# Reshaping a minibinder for a PepSY domain-containing protein

The target is a PepSY domain-containing protein from Bacillaceae.

Target sequence: MISFSKAKENALKTITDPEEIEQIEKTFHNAKKQSGIVDVTDPQYKVDLENESYYLWFNEDGTAVIMNTKDTHTIFKIDSADELEEMIQN

Starting binder: EPPIYYDGRIERDGDDLTISATAERDGRTYTLYGRLLSYDEDDDTFLFLFRVRDPDGDPRNRLARVRIDAERLDDDRYRFRQYDPDGNEIDLLQ

Modelled complex:
Amino acid sequence: MISFSKAKENALKTITDPEEIEQIEKTFHNAKKQSGIVDVTDPQYKVDLENESYYLWFNEDGTAVIMNTKDTHTIFKIDSADELEEMIQN
Amino acid sequence: EPPIYYDGRIERDGDDLTISATAERDGRTYTLYGRLLSYDEDDDTFLFLFRVRDPDGDPRNRLARVRIDAERLDDDRYRFRQYDPDGNEIDLLQ
Repeated sequence: MISFSKAKENALKTITDPEEIEQIEKTFHNAKKQSGIVDVTDPQYKVDLENESYYLWFNEDGTAVIMNTKDTHTIFKIDSADELEEMIQN
Repeated sequence: EPPIYYDGRIERDGDDLTISATAERDGRTYTLYGRLLSYDEDDDTFLFLFRVRDPDGDPRNRLARVRIDAERLDDDRYRFRQYDPDGNEIDLLQ
């Protein structure tokens, strides 16, 4: 089960479909390490996976930025985030 | 190139830390609001989410891991200089 939430504490979207869960996990696993200043776009989402949580921002160019909430040394970029964004917005 | 000074205030409530500051460039005043996301004790760096307001443009959210040097100006105000973990000055106004 994967839950997405926004600045408020209630979940906006919960994903239980195993294929969608696998897709999200693969997308996060394949994200690319970033350094320096990283621009992000509101709103900030929180993504709760089974064992870990991420901050998530979508950019207008179809990319996204993620960061593990308990390992914030490294920021990662998802190069192709349109499908992920559609999952959250329906 | 002149140093970038961010002049403002810092508020701390337990583990919550925010910076509210201004910076001047070419006669323009930028505002900056930073919310601390994490602190790394080993290298004394902070991960901030900064909201930077350009007077002529849309505000920008800038995520950056920084080392901060703070010089006290008066009772509640500080002058901040901000550096990346390698010691290079960070330009949040770009």

All structures here, and whether each change helps or hurts binding, are computed predictions that no measurement has confirmed.

## Trial 1: L47F, R62K, R65N

With L47F, R62K and R65N, the binder ranks far worse than the starting design. Originally, its Leu47 rests against target Met67 and Thr72, its Arg62 lies on target Ile37 and forms a salt bridge with Asp39, and its Arg65 hydrogen-bonds to target Thr72 and leans on His73. The variant cannot be placed reliably, so its contacts are unknown and no single swap can be blamed.

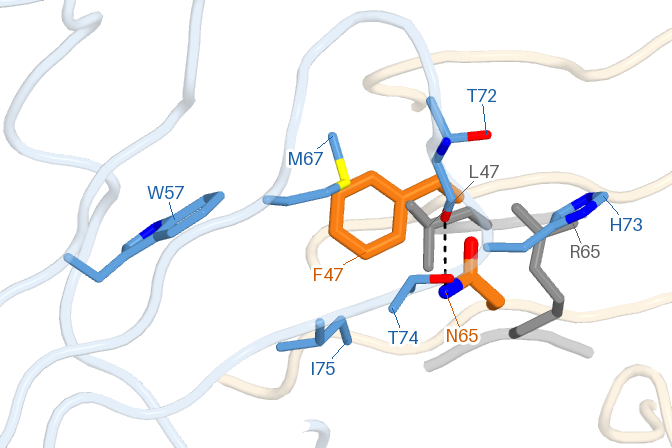
Binder swaps L47F and R65N, with old side chains in gray, new ones in orange, and target residues including Met67, Thr72 and His73 in blue. Throughout, dashed lines are the polar contacts of just the one model drawn; a bond that most other predictions lack is treated as absent in the text.

## Trial 2: D40Y

The predicted effect of D40Y is negative, and the starting design stays. Binder Asp40, on strand 3, hydrogen-bonds to target His73 and sits against it. Tyrosine contacts target Thr72 instead, while binder Ser38 and Leu47 lose their hold on that threonine. The bulky ring may be crowding out its neighbors.

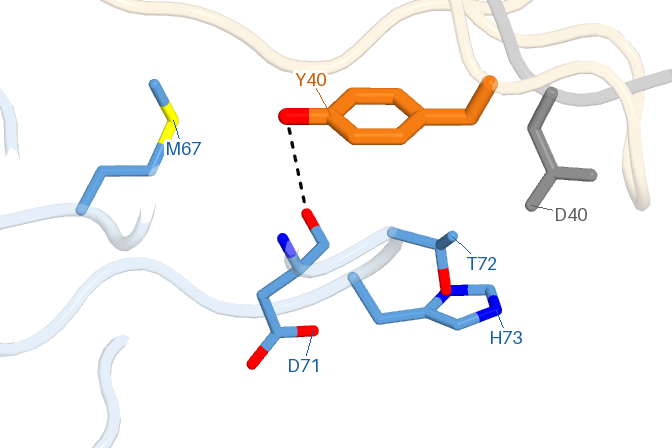
Binder swap D40Y near target Asp71, Thr72 and His73.

## Trial 3: S38D

S38D ranks better and becomes the best design so far. Like serine, aspartate at this strand 3 position touches target Thr72 and hydrogen-bonds to it. The difference appears at binder Arg65, which gains a hydrogen bond to target His73. Perhaps the new negative charge helps orient the arginine.

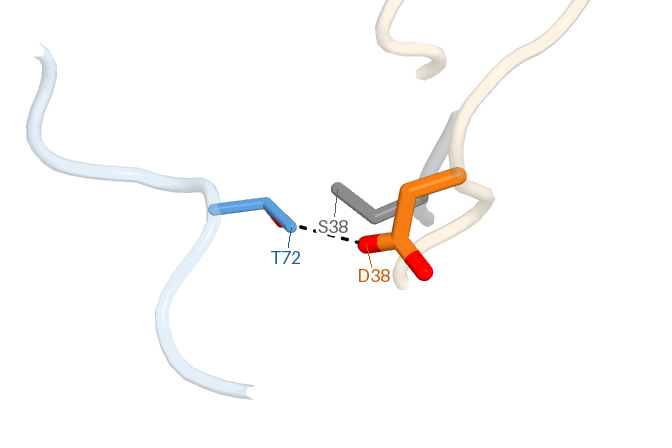
Binder swap S38D beside target Thr72.

## Trial 4: R35N, L63H, I90L

Combining R35N, L63H and I90L makes the design far less likely to bind, by the model, and all are dropped. Beforehand, binder Arg35 hydrogen-bonds to target Gln44, and binder Ile90 touches target Ile37. Binder Leu63 pairs its backbone with target Val38 and nestles among Val38, Val40, Trp57 and Ile75. Polar histidine could suit that greasy patch poorly, but no dependable complex emerges to check this.

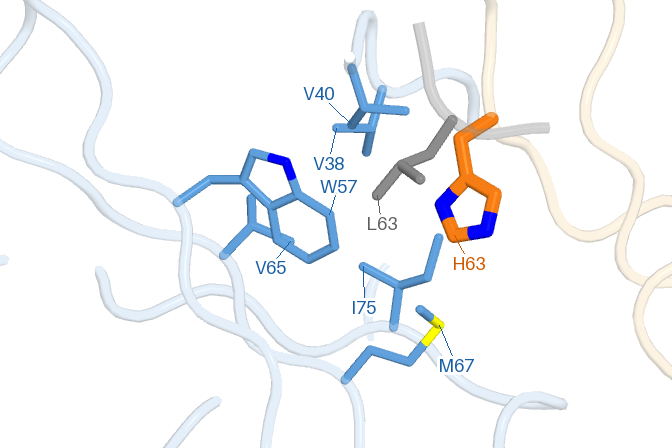
Binder swap L63H among target Val38, Val40, Trp57 and Ile75.

## Trial 5: R35L

R35L alone ranks worse than the best design so far. The arginine on binder strand 3 reaches target Gln44, whereas leucine cannot form a side-chain hydrogen bond and finds no lasting partner. Losing that polar link is the likely cost.

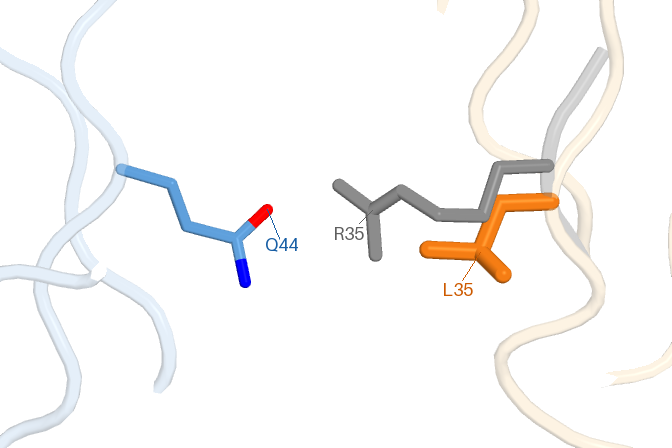
Binder swap R35L near target Gln44.

## Trial 6: L47M

L47M has a positive predicted effect and is carried forward with S38D. From binder strand 4, methionine keeps leucine's contacts with target Met67 and Thr72 and also reaches Ile75. Its longer, unbranched side chain probably fits this largely nonpolar surface more fully.

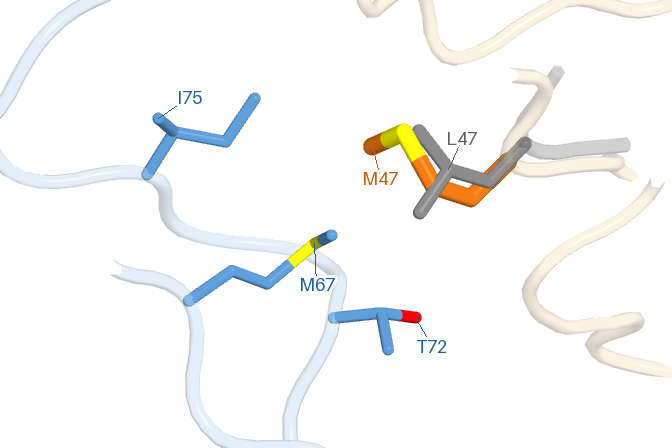
Binder swap L47M with target Met67, Thr72 and Ile75.

## Trial 7: R35A, L49R, L63R

Together, R35A, L49R and L63R rank far worse and are discarded. In the best design so far, binder Leu63 sits against target Val40, Trp57 and Ile75, while binder Leu49 grazes target Val40, Gln44 and Trp57. Arginines would bring charge to a mostly hydrophobic area, and alanine cannot supply binder Arg35's hydrogen bond to target Gln44. Either could hurt, but the variant's placement is too uncertain to tell.

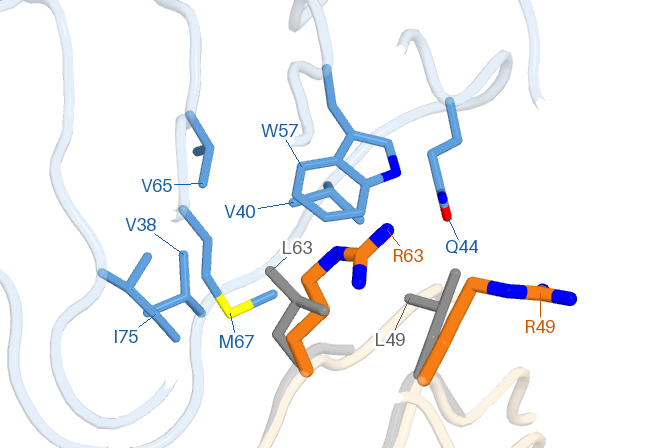
Binder swaps L63R and L49R, laid onto the earlier design's pose, near target Val40, Gln44, Trp57 and Ile75.

## Trial 8: R53Q

R53Q leaves the ranking essentially unchanged and is not kept. Neither arginine nor glutamine at this strand 4 position engages the target consistently, which fits the neutral result.

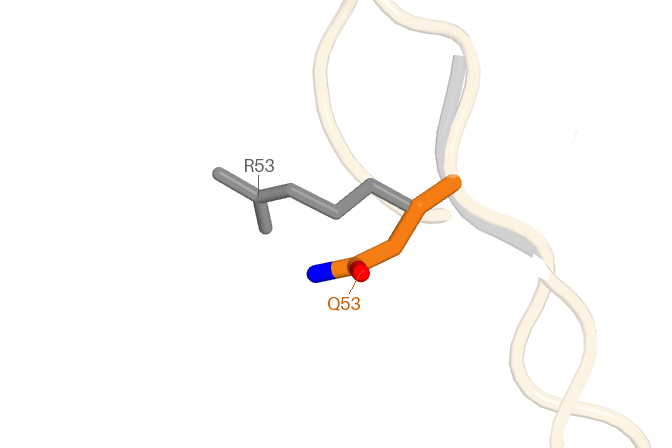
Binder swap R53Q, with no target residue close enough to draw.

## Trial 9: N61D, L63Q, Q94R

For N61D, L63Q and Q94R, the predicted effect is strongly negative, so none is retained. Binder Asn61, on strand 5, pairs its backbone with target Val40 and hydrogen-bonds to Asp42, while binder Gln94 only brushes target Ile37. Aspartate might repel target Asp42, and glutamine would put a polar group into binder Leu63's hydrophobic seat. Without a trustworthy complex, both explanations remain guesses.

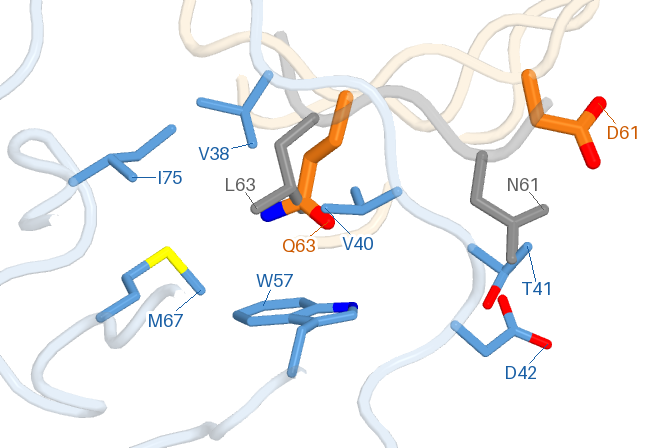
Binder swaps L63Q and N61D near target Val38, Val40, Asp42 and Trp57.

## Trial 10: L37V

By the model, L37V is less likely to bind than the best design so far. Leucine on binder strand 3 rests on target Trp57, while valine meets Tyr55 instead. Binder Asp40 gains contact with target His73, but binder Arg35 loses its hydrogen bond to target Gln44. The shorter side chain may shift how this strand sits.

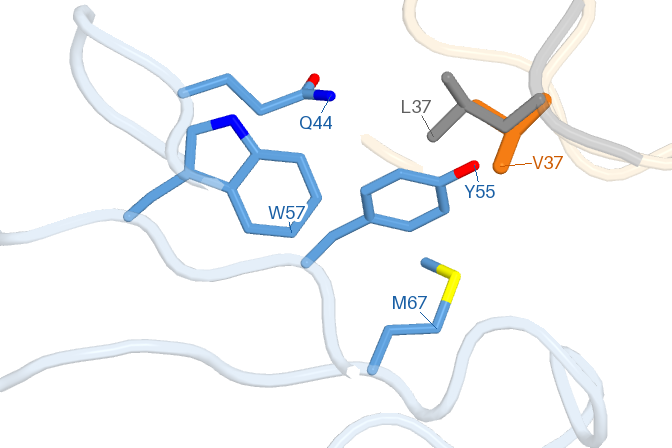
Binder swap L37V with target Gln44, Tyr55, Trp57 and Met67.

## Trial 11: L92K

L92K ranks far worse and is set aside. Binder Leu92, in a loop, makes only glancing contact with target Ile37, yet with lysine the model finds no convincing bound arrangement. A charge beside that nonpolar residue may be unwelcome, but so light a contact does not explain so large a drop.

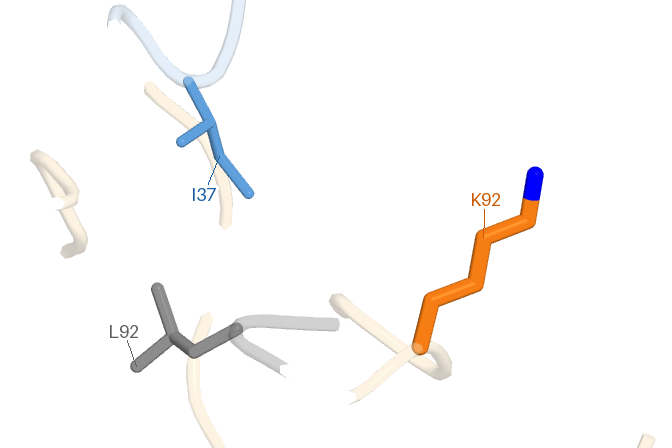
Binder swap L92K, laid onto the earlier design's pose, near target Ile37.

## Trial 12: M47L, N61Y, L63A

M47L, N61Y and L63A have a strongly negative predicted effect, leaving the best design so far in place. Leucine may give up binder Met47's reach to target Ile75, tyrosine may disrupt binder Asn61's bond to target Asp42, and alanine would cover less of target Val40, Trp57 and Ile75. The variant has no reliable placement, and these possibilities cannot be separated here.

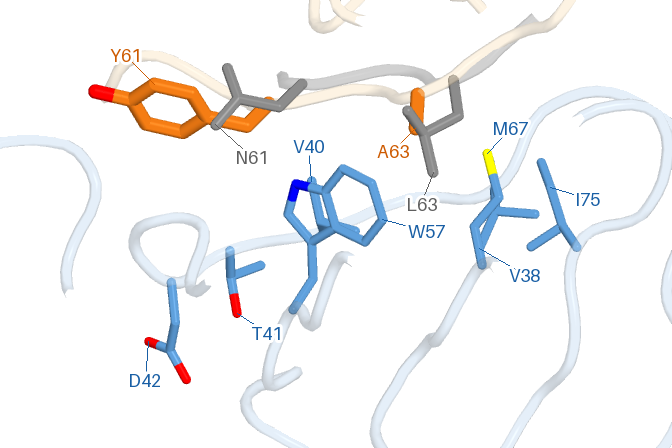
Binder swaps L63A and N61Y near target Val40, Asp42, Trp57 and Ile75.

## Trial 13: I90L

The predicted effect of I90L is about neutral, and isoleucine stays. Both side chains lie against target Ile37 from a binder loop, suggesting that either hydrophobic shape will do. Binder Leu37 picks up contact with target Tyr55 without any clear benefit.

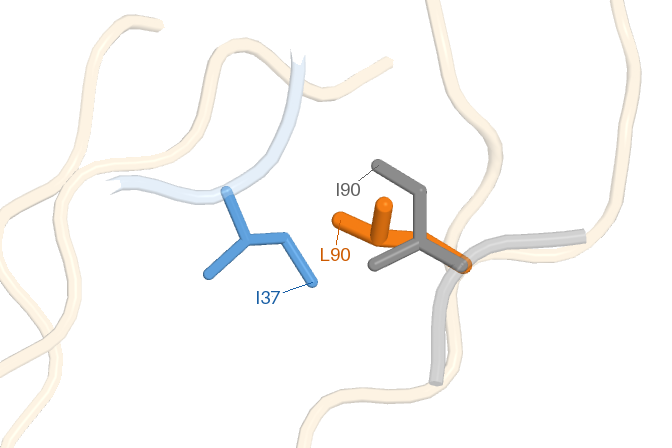
Binder swap I90L beside target Ile37.

## Trial 14: R65N

On its own, R65N makes the design far less likely to bind, by the model, and is rejected. Arginine on binder strand 5 hydrogen-bonds to target Thr72, including its backbone, and to His73. Asparagine still touches His73 but loses those bonds, forming a backbone hydrogen bond with target Gly36.

Elsewhere, binder Met47 gains contact with target His73, and binder Leu92 with target Ile37. Binder Asp16 loses a salt bridge to target Lys8, and binder Arg35 its bond to target Gln44. Such scattered changes suggest that the long arginine helps set the whole binder's position.

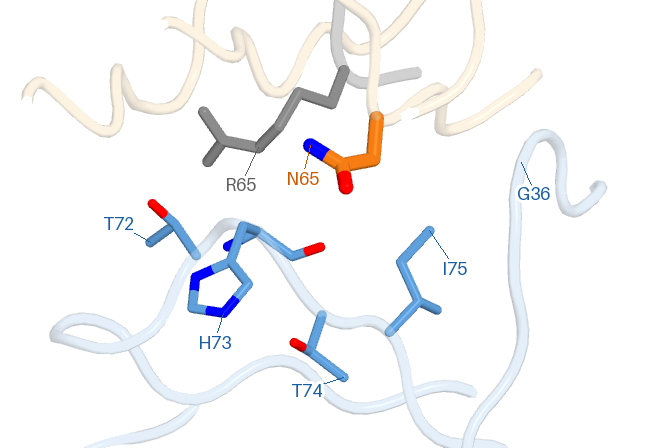
Binder swap R65N with target Gly36, Thr72 and His73.

## Trial 15: T45S, R53Q, Y83F

With T45S, R53Q and Y83F, the binder ranks better, and all three join the best design so far. Binder position 45 only skims target His73 before and after, and positions 53 and 83 have no persistent target partner. The gains lie elsewhere: binder Leu63 meets target Met67, and binder Leu92 settles against target Ile37. The benefit may be indirect, and although R53Q alone is neutral, no individual swap can take the credit.

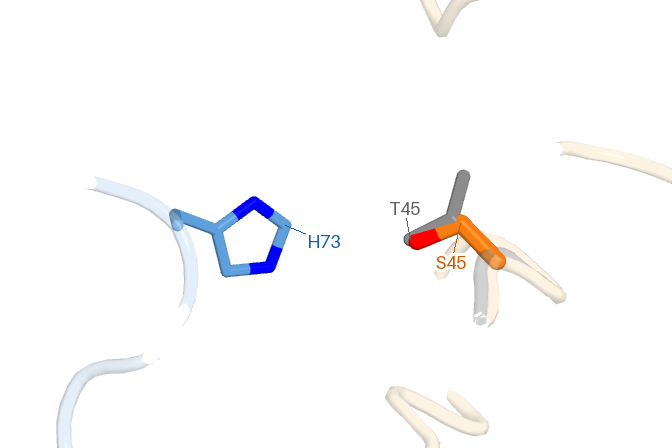
Binder swap T45S near target His73.

## Trial 16: M47L

M47L by itself ranks far worse, so methionine remains. Leucine keeps contact with target Met67 but not Thr72 or Ile75, and binder Leu63 also loses target Met67. This agrees with trial 6 and suggests that methionine supports the neighboring packing as well as its own.

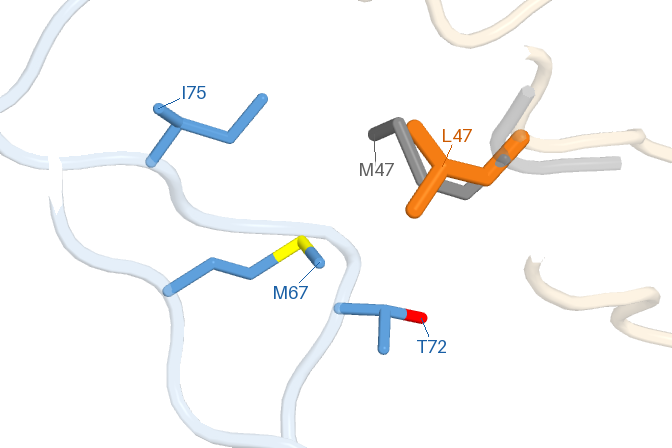
Binder swap M47L with target Met67, Thr72 and Ile75.

## The final design and what this target wants

The overall best comes from trial 15 and carries S38D, T45S, L47M, R53Q and Y83F. It ranks far better than the start, and its interface is predicted with confidence.

Final binder: EPPIYYDGRIERDGDDLTISATAERDGRTYTLYGRLLDYDEDDDSFMFLFRVQDPDGDPRNRLARVRIDAERLDDDRYRFRQFDPDGNEIDLLQ

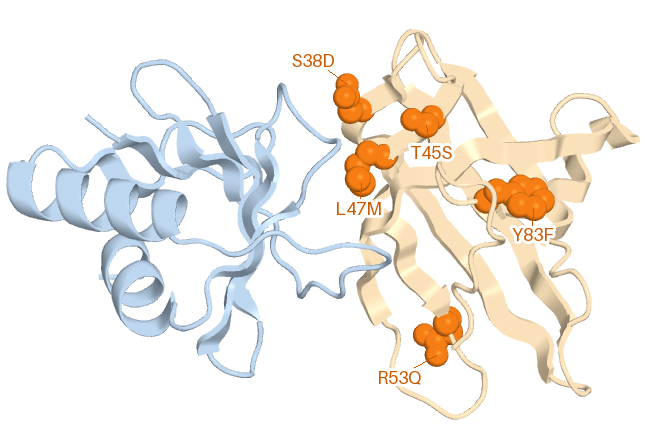
The final complex, with the target in pale blue, the binder in pale orange, and side chains that differ from the start as orange spheres.

The predictions favor a hydrophobic center, with binder Leu37, Met47 and Leu63 together covering target Tyr55, Trp57, Met67 and Ile75. Single swaps support methionine over leucine at 47 and leucine over valine at 37. Every variant lacking Leu63 ranks far worse, though each also carries other swaps. Alongside this center, the backbones of binder Asn61 and Leu63 pair with target Val40 and Val38, and nonpolar binder residues at 90 and 92 cover target Ile37.

Around the edge, the predictions favor polar partners. Binder Arg65, Asp38 and Asp40 hold the target's loop at Thr72 and His73, and binder Arg35 reaches target Gln44. Binder Arg51 and Arg62 form salt bridges with target Asp42 and Asp39, respectively, although neither is tested alone.

On the binder, the model argues against asparagine at 65, lysine at 92, tyrosine at 40 and leucine at 35. More tentatively, avoid small, polar or charged side chains at 63.